The target was the copper chaperone PCu(A)C from Thermanaerothrix: MLTSSSSHDSHSMNPQAESTETTSTAVYMVIRNLGRTPDRLVEVSTDMAAKSEIHQTVRSGDMMQMQPISALEIPPQGEVRLEPGGYHIMLMGLRQSLRVGDSLILTLNFEKSGRVEVKVTVRQP

The starting binder was a 124-residue nanobody: EVQLVESGGGLVKPGGSLRLSCAASGFSISDYGLAWFRQAPGKEREFVSAISTGGSTEYADSVKGRFTISRDNAKNSLYLQMNSLRAEDTAVYYCAAFRILIDGGLSSSNKGYWGQGTLVTVSS

Folding the sequences together gives this model.
Amino acid sequence: MLTSSSSHDSHSMNPQAESTETTSTAVYMVIRNLGRTPDRLVEVSTDMAAKSEIHQTVRSGDMMQMQPISALEIPPQGEVRLEPGGYHIMLMGLRQSLRVGDSLILTLNFEKSGRVEVKVTVRQP
Amino acid sequence: EVQLVESGGGLVKPGGSLRLSCAASGFSISDYGLAWFRQAPGKEREFVSAISTGGSTEYADSVKGRFTISRDNAKNSLYLQMNSLRAEDTAVYYCAAFRILIDGGLSSSNKGYWGQGTLVTVSS
Repeated sequence: MLTSSSSHDSHSMNPQAESTETTSTAVYMVIRNLGRTPDRLVEVSTDMAAKSEIHQTVRSGDMMQMQPISALEIPPQGEVRLEPGGYHIMLMGLRQSLRVGDSLILTLNFEKSGRVEVKVTVRQP
Repeated sequence: EVQLVESGGGLVKPGGSLRLSCAASGFSISDYGLAWFRQAPGKEREFVSAISTGGSTEYADSVKGRFTISRDNAKNSLYLQMNSLRAEDTAVYYCAAFRILIDGGLSSSNKGYWGQGTLVTVSS
């Protein structure tokens, strides 16, 4: 069980969510694993959305399709980029419209590292 | 329960020394980067020193040559030896452990495990 950290966050610009007037949005970030063994992102949640899923974008011919995945492996002493056209977090059933400059708290649950809270800021696509 | 608990703070005269300890419980520090931060009254929390899983160290310019960071994975502990203390070193000192970083390097804004802090006062 993780305890919440009491870190001061004055300059968090990445993680970012796209602004939208729809009920869904994508979240992007870079996740680094400082450990010597793999870790896996297995769950994402926020009070601002009814559902949160980890998605990957898959090329099928000329079409790009988004598919949910149950877990995202973060290689030891490496990183995974969540970015347009690749992996991302999809927030669905947003409780309010997201405007540029808004922020929300996203909880990332890692198999080994436990729960990590991040502040996500909203930006234009 | 995951905890980091700092100890060893206190009142010391300029030129003196203190050794801070940070004991981790509920997780193994062997898979974590470790750091010390400090926060002086009225200032933002600032980086002091870090030590990687492989033992490589970094220091803020203001403490280089006076402070020594070390880790003991067998005792699940992090240390900061502070020598030649100055009034400007007065602060609450926090230990931190980071395994997962989102978007950045080590800073006071990175999420990780943090201790509650130990007060160091350097005064005549």

The site centred on the target's strand and loop from Met29 to Asp39, together with its neighbouring residues from Phe110 to Val118. The nanobody's CDR3 lay along this surface, paired with the target's backbone. Numbering is sequential along each chain and follows no antibody scheme. All structures and binding effects were computed from modelled interfaces, and none was measured.

Round 1 tried Ile100→Asp + Ile102→Gln + Tyr113→Ile in CDR3. Ile100 had rested against target Asn33, Phe110 and Val116, and Ile102 against target Pro15, Met29, Ile31 and Val118; Tyr113 had no lasting contact. The predicted verdict was greatly reduced binding. The variant could not be placed reliably, probably because charged and polar groups suited this hydrophobic patch poorly.

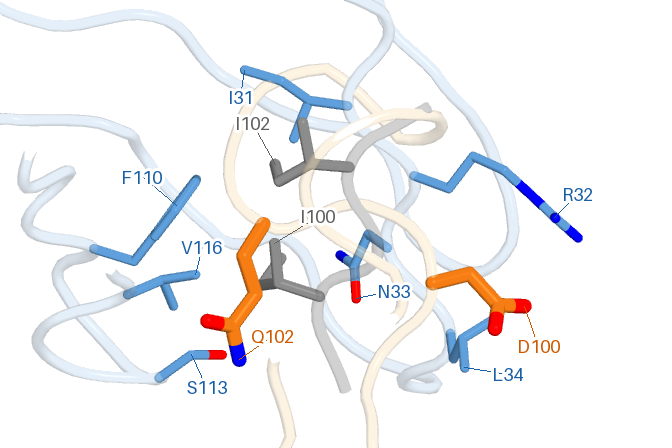
Ile100→Asp + Ile102→Gln overlaid on the earlier pose, with old side chains gray, new ones orange and target residues, including Ile31, Phe110 and Val116, blue. Dashes in these pictures mark polar contacts in a single prediction; the text follows the consensus of the predictions, so the two can differ.

Round 2 introduced Glu58→Tyr in CDR2 + Ser107→Thr in CDR3, at positions without steady target contact. Adding the pair was expected to make binding much tighter, and the variant became the running best. In a shifted pose, Tyr58 lay against target Arg32 and Leu34, and Thr107 against target Val116. Binder Ser52 and Thr53 also engaged target Leu34. Recruiting CDR2 likely helped, though neither mutation was tested alone.

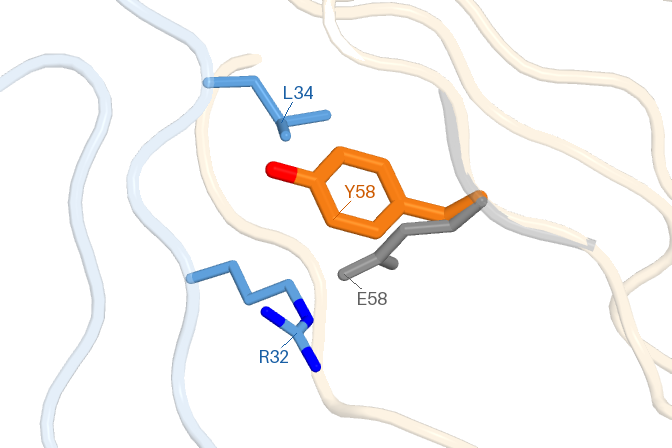
Glu58→Tyr beside target Arg32 and Leu34, with the old binder overlaid on the new pose.

Round 3 combined Thr53→Pro + Tyr58→Glu + Arg99→Asn. Thr53 had hydrogen-bonded to target Leu34 and Gln77, Tyr58 had covered target Arg32 and Leu34, and Arg99 had paired with the target's Leu34 backbone. Of the two designs, the better predicted binder was the running best, by far. Asn99 kept its backbone bond and Glu58 formed a salt bridge with target Arg32, but the aromatic packing was gone. Proline, lacking both an amide hydrogen and a hydroxyl, lost threonine's bonds, which plausibly added to the cost.

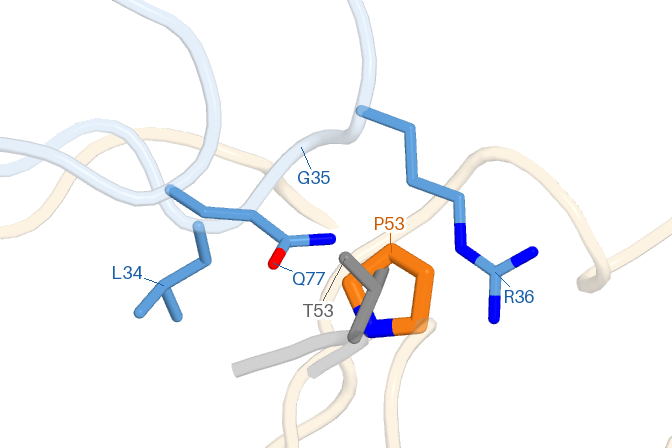
Thr53→Pro beside target Leu34, Gly35, Arg36 and Gln77.

Round 4 made Ile102→Leu + Ser108→Glu + Lys111→Ile in CDR3. Ile102 had touched target Met29, Ile31 and Val118, Ser108 the target's Glu117 backbone, and Lys111 target Ser113 and Gly114. The set was predicted to be strongly affinity-reducing. The pose moved, Leu102 traded target Met29 for Leu108, and the other two positions disengaged. Placing a carboxylate near target Glu117 may have contributed.

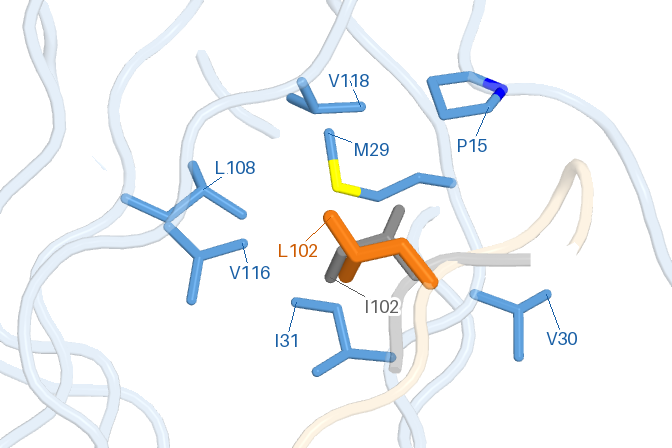
Ile102→Leu among target Met29, Ile31, Leu108 and Val118.

Round 5 tested Arg99→Asn + Asp103→Glu + Ser108→Gly. The old residues had made backbone bonds to target Leu34, Val30 and Glu117, respectively, and Asp103 had also engaged target Ser12 and Arg32. Modelled binding surpassed that of the running best, and all three mutations were carried forward. Asn99 added contact with target Gly35, Glu103 kept only the salt bridge to target Arg32, and Gly108 disengaged while binder Ser109 bonded to target Glu117. These mixed changes did not readily explain the gain.

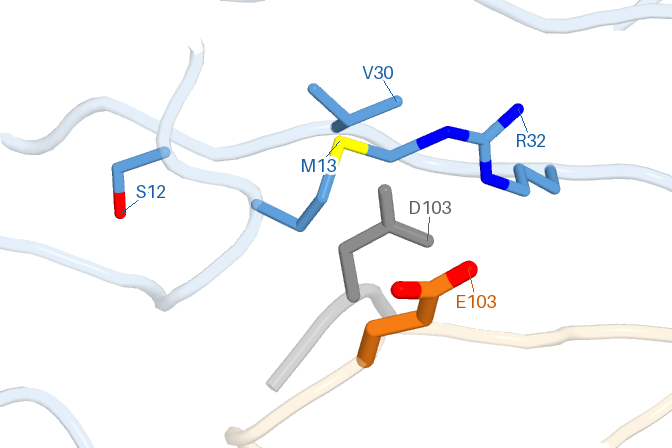
Asp103→Glu near target Ser12, Val30 and Arg32.

Round 6 brought Leu34→Phe in the binder's CDR1 + Gly104→Val + Asn110→Pro. The old residues had only grazed the target, at its own Leu34, around Asn14 and at Val116, respectively. The computed verdict was reduced binding. None of the replacements gained a firm contact, and binder Ser109 lost its bond to target Glu117. Valine and proline may have restricted the shape of CDR3.

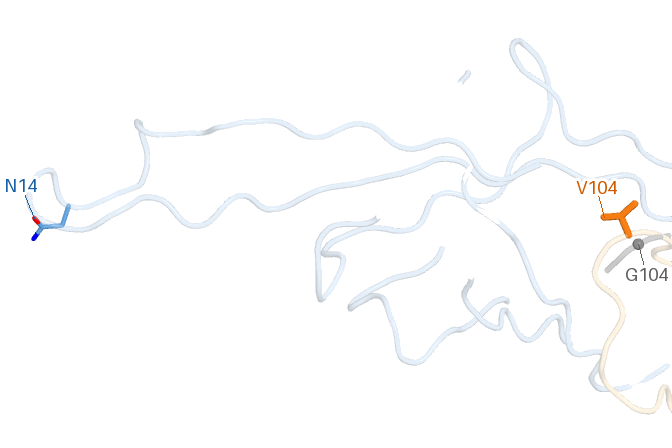
Gly104→Val near target Asn14.

Round 7 tried Ser30→Gly + Asn99→Asp + Leu101→Tyr. Ser30 in CDR1 had brushed target Arg36, Asn99 had met target Leu34 and Gly35, and Leu101 had lain against target Arg32 and Leu34. These mutations were expected to weaken binding. Asp99 and Tyr101 kept the same partners, and Gly30 gained a backbone bond to target Arg36. The local contacts left the decline unexplained, although binder Ile102 and Ser109 each lost an interaction.

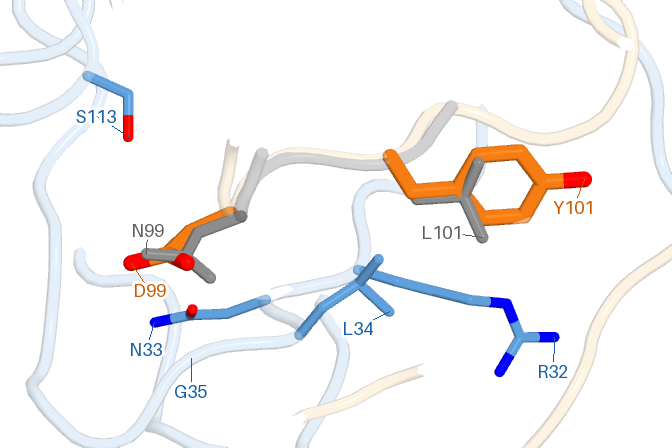
Asn99→Asp + Leu101→Tyr along target Arg32 to Gly35.

Round 8 paired Ser30→Gln + Ile102→Phe. Ser30 had sat at the edge of target Arg36, and Ile102 against target Pro15, Met29, Ile31 and Val118. Neither design was predicted to be the better binder, so the running best stayed. Phe102 additionally reached target Leu108 and Val116, but binder Gly105 lost its backbone bond to target Lys119. The patch seemed to have room for a ring, with the extra packing perhaps offset elsewhere.

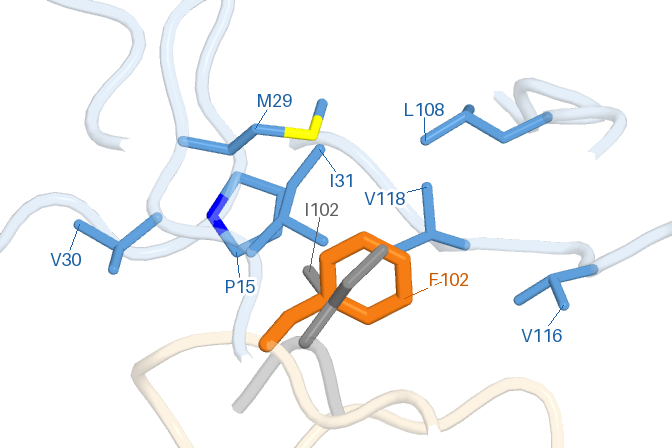
Ile102→Phe among target Met29, Ile31, Leu108, Val116 and Val118.

Round 9 combined Ser52→Asn + Thr53→Arg + Gly105→Met. Ser52 and Thr53 had both contacted target Leu34 and hydrogen-bonded to target Gln77, while Gly105 had paired with target Lys119. Predicted binding trailed that of the running best. The bonds from those positions to target Gln77 and Lys119 disappeared, and Arg53 sat close to target Arg36. Lost hydroxyls and charge repulsion were plausible causes.

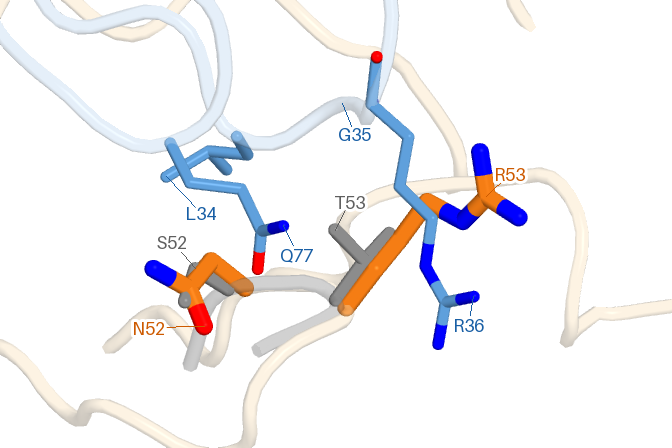
Ser52→Asn + Thr53→Arg beside target Leu34, Arg36 and Gln77.

Round 10 made Ser52→Ile + Thr53→Lys, replacing the same hydroxyl-bearing residues beside target Leu34 and Gln77. The pair was computed to be strongly affinity-reducing. Ile52 moved onto target Arg32, and Lys53 bonded to target Gln77 but left the target's Leu34 to Arg36 loop. Larger side chains apparently kept CDR2 from settling there.

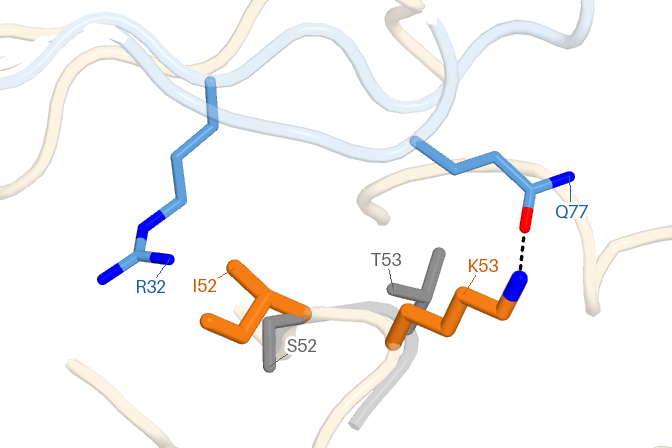
Ser52→Ile + Thr53→Lys near target Arg32 and Gln77, with the old binder overlaid on the new pose.

Round 11 tested Ile100→Leu + Gly104→Ser + Thr107→Glu. Ile100 had leaned on target Phe110 and Thr107 on target Lys119, while Gly104 had made only glancing contact. Modelled binding fell far behind that of the running best. Leu100 kept target Phe110 and Ser104 reached target Met29, but Glu107 hardly engaged, and binder Gly105 lost its backbone bond. Repulsion from target Glu117 may have loosened this stretch.

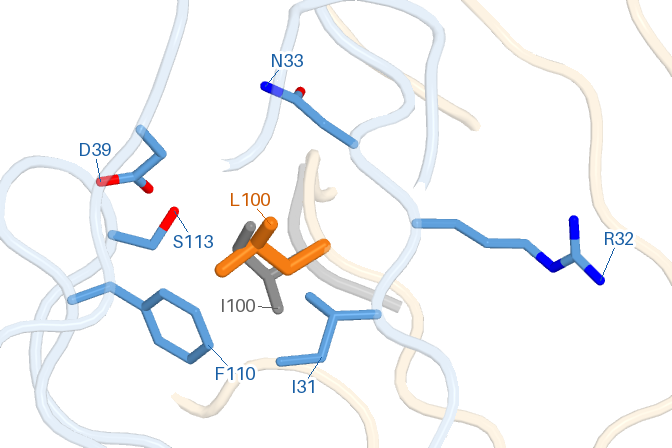
Ile100→Leu near target Asn33, Phe110 and Ser113.

Round 12 introduced Gly33→Val in CDR1 + Ile100→Phe. Gly33 had skimmed target Leu34, and Ile100 had contacted target Phe110. The predicted verdict was sharply reduced binding. No dependable binding arrangement emerged, so crowding by either larger side chain remained only a possible explanation.

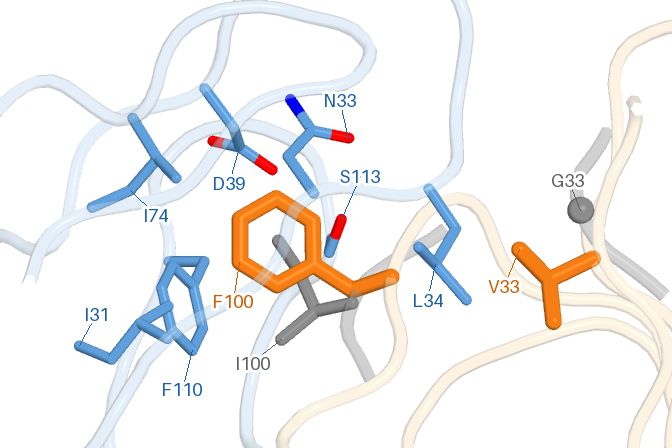
Gly33→Val + Ile100→Phe with target Ile31, Asn33, Leu34 and Phe110.

Round 13 paired Ser30→Glu + Ile102→Phe, changing the serine near target Arg36 and the isoleucine on the patch around target Ile31. Adding them was expected to leave binding about the same, and they were not kept. Glu30 formed a salt bridge with target Arg36, and Phe102 again spread across the patch. Since glutamine at position 30 had fared similarly in round 8, the bridge seemed worth little, perhaps because it was exposed to water.

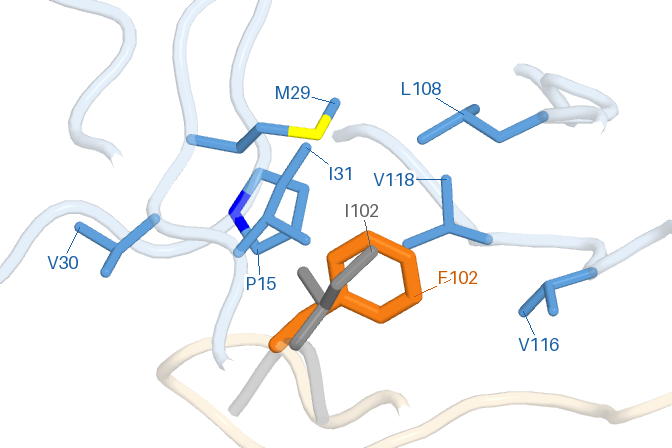
Ile102→Phe with target Pro15, Met29, Ile31, Leu108 and Val118.

Round 14 tried Gly33→Met + Gly54→Leu. Gly33 had lain just within reach of target Leu34, and the Gly54 backbone in CDR2 had bonded to target Gln77. Of the two designs, the running best was much the better predicted binder. Met33 pressed against target Leu34, and Leu54 replaced the hydrogen bond with packing. The glycines may have allowed a close approach or backbone shape that larger residues could not.

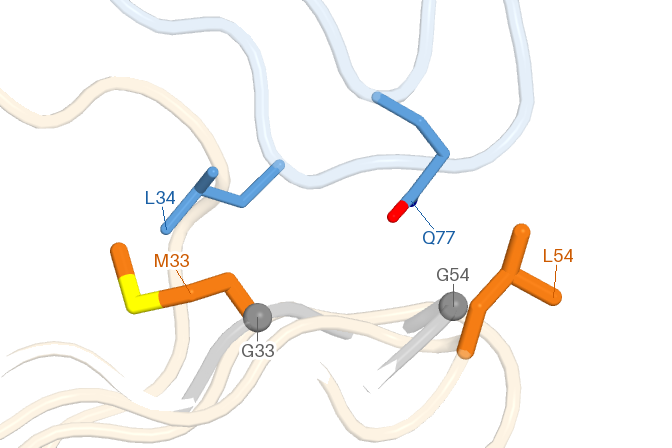
Gly33→Met + Gly54→Leu beside target Leu34 and Gln77.

Round 15 made Thr53→Trp + Glu103→Asn. Thr53 had bonded to target Leu34 and Gln77, and Glu103 had formed a salt bridge with target Arg32. The pair was predicted to be affinity-reducing. Trp53 kept the backbone pairing but lost the side-chain hydrogen bonds, while neutral Asn103 made only faint contact. Either loss of polar bonding could have been responsible.

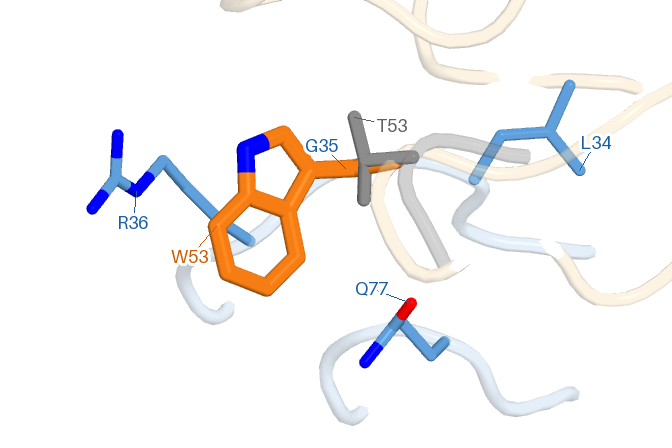
Thr53→Trp against target Leu34, Gly35, Arg36 and Gln77.

Round 16 combined Asn99→Met + Leu106→Arg + Ser109→Leu. Asn99 had contacted target Leu34 and Gly35, Leu106 had grazed target Val116 and Glu117, and Ser109 had bonded to that glutamate. Computed binding trailed the running best by a wide margin. Met99 retained its partners, but Leu109 lost the hydrogen bond and Arg106 lay near target Lys119. Removing a donor and bringing like charges together probably disturbed the fit along this strand.

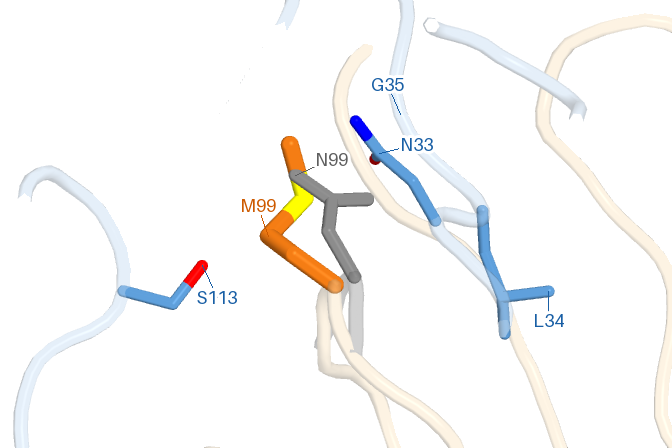
Asn99→Met near target Asn33, Leu34, Gly35 and Ser113.

Round 17 tested Leu34→Asp + Ile102→Tyr + Thr107→Ser. Binder Leu34 had scarcely met the target, Ile102 had occupied the hydrophobic patch, and Thr107 had rested on target Lys119. The modelled verdict was greatly reduced binding. Tyr102 touched only target Val116 and Val118, and the other two had no stable contact. The patch may have disfavored a hydroxyl, given that it tolerated phenylalanine, and Asp34 may have unsettled the nanobody's core.

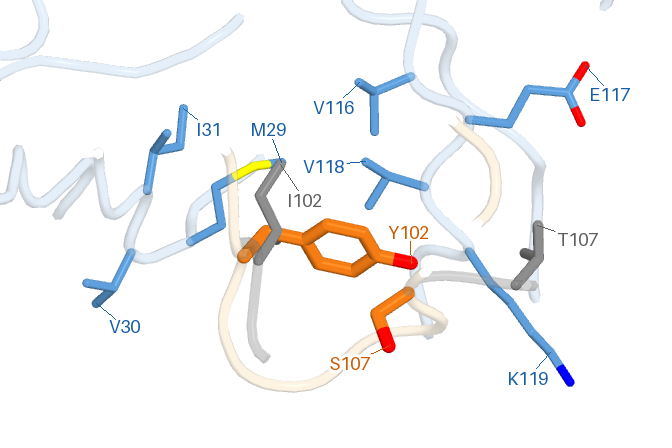
Ile102→Tyr + Thr107→Ser with target Met29 to Ile31 and Val116 to Lys119.

Round 18 introduced Glu103→Asp + Ser109→Asn + Lys111→Asn. Glu103 had paired with target Arg32 and Ser109 with target Glu117, while Lys111 had no persistent partner. The mutations were expected to tighten binding, and the variant became the running best. Asp103 kept the salt bridge and regained bonds to target Ser12 and Val30. Asn109 bonded to target Glu117 through both backbone and side chain, and Asn111 bonded to the target's Arg115 backbone. Fuller bonding along both strands was the likely reason, though no mutation was isolated.

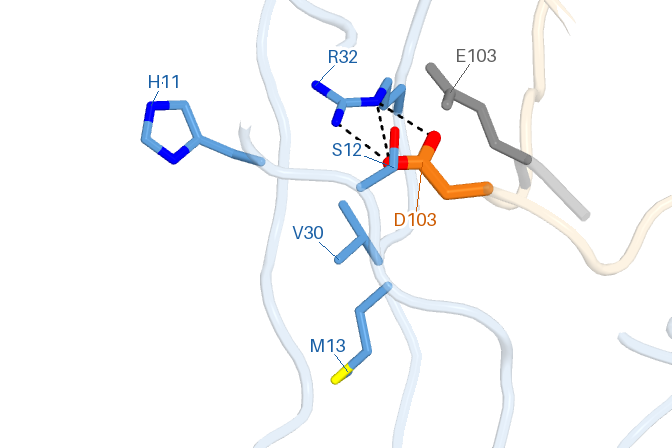
Glu103→Asp near target Ser12, Val30 and Arg32.

The round 18 design was the best overall, with far better predicted binding than the start. It carried Glu58→Tyr + Arg99→Asn + Ser107→Thr + Ser108→Gly + Ser109→Asn + Lys111→Asn, giving the sequence: EVQLVESGGGLVKPGGSLRLSCAASGFSISDYGLAWFRQAPGKEREFVSAISTGGSTYYADSVKGRFTISRDNAKNSLYLQMNSLRAEDTAVYYCAAFNILIDGGLTGNNNGYWGQGTLVTVSS

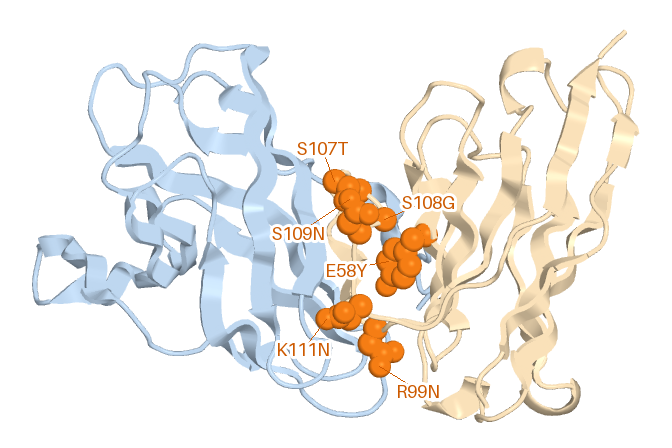
The final complex, with the target pale blue, the binder pale orange and side chains differing from the start as orange spheres.

The predictions favored a CDR3 that paired with the target's backbone along Val30 to Leu34 and Arg115 to Lys119 while covering the hydrophobic surface between them. That meant binder Ile100 against target Phe110 and Val116, and isoleucine or phenylalanine at binder position 102 against target Met29, Ile31 and Val118. They also favored an acid at binder position 103 for target Arg32, and neutral hydrogen-bonding residues at binder positions 107, 109 and 111. In CDR2, the preferred arrangement had small hydroxyl-bearing Ser52 and Thr53 beside target Leu34 and Gln77, with Tyr58 over target Arg32 and Leu34.

Predicted binding suffered in variants with polar groups on the hydrophobic patch, added bulk at binder positions 33, 52 to 54 or 100, positive charge near target Arg36, or glutamate near target Glu117. Because mutations were always tested together, these preferences were inferences from combinations.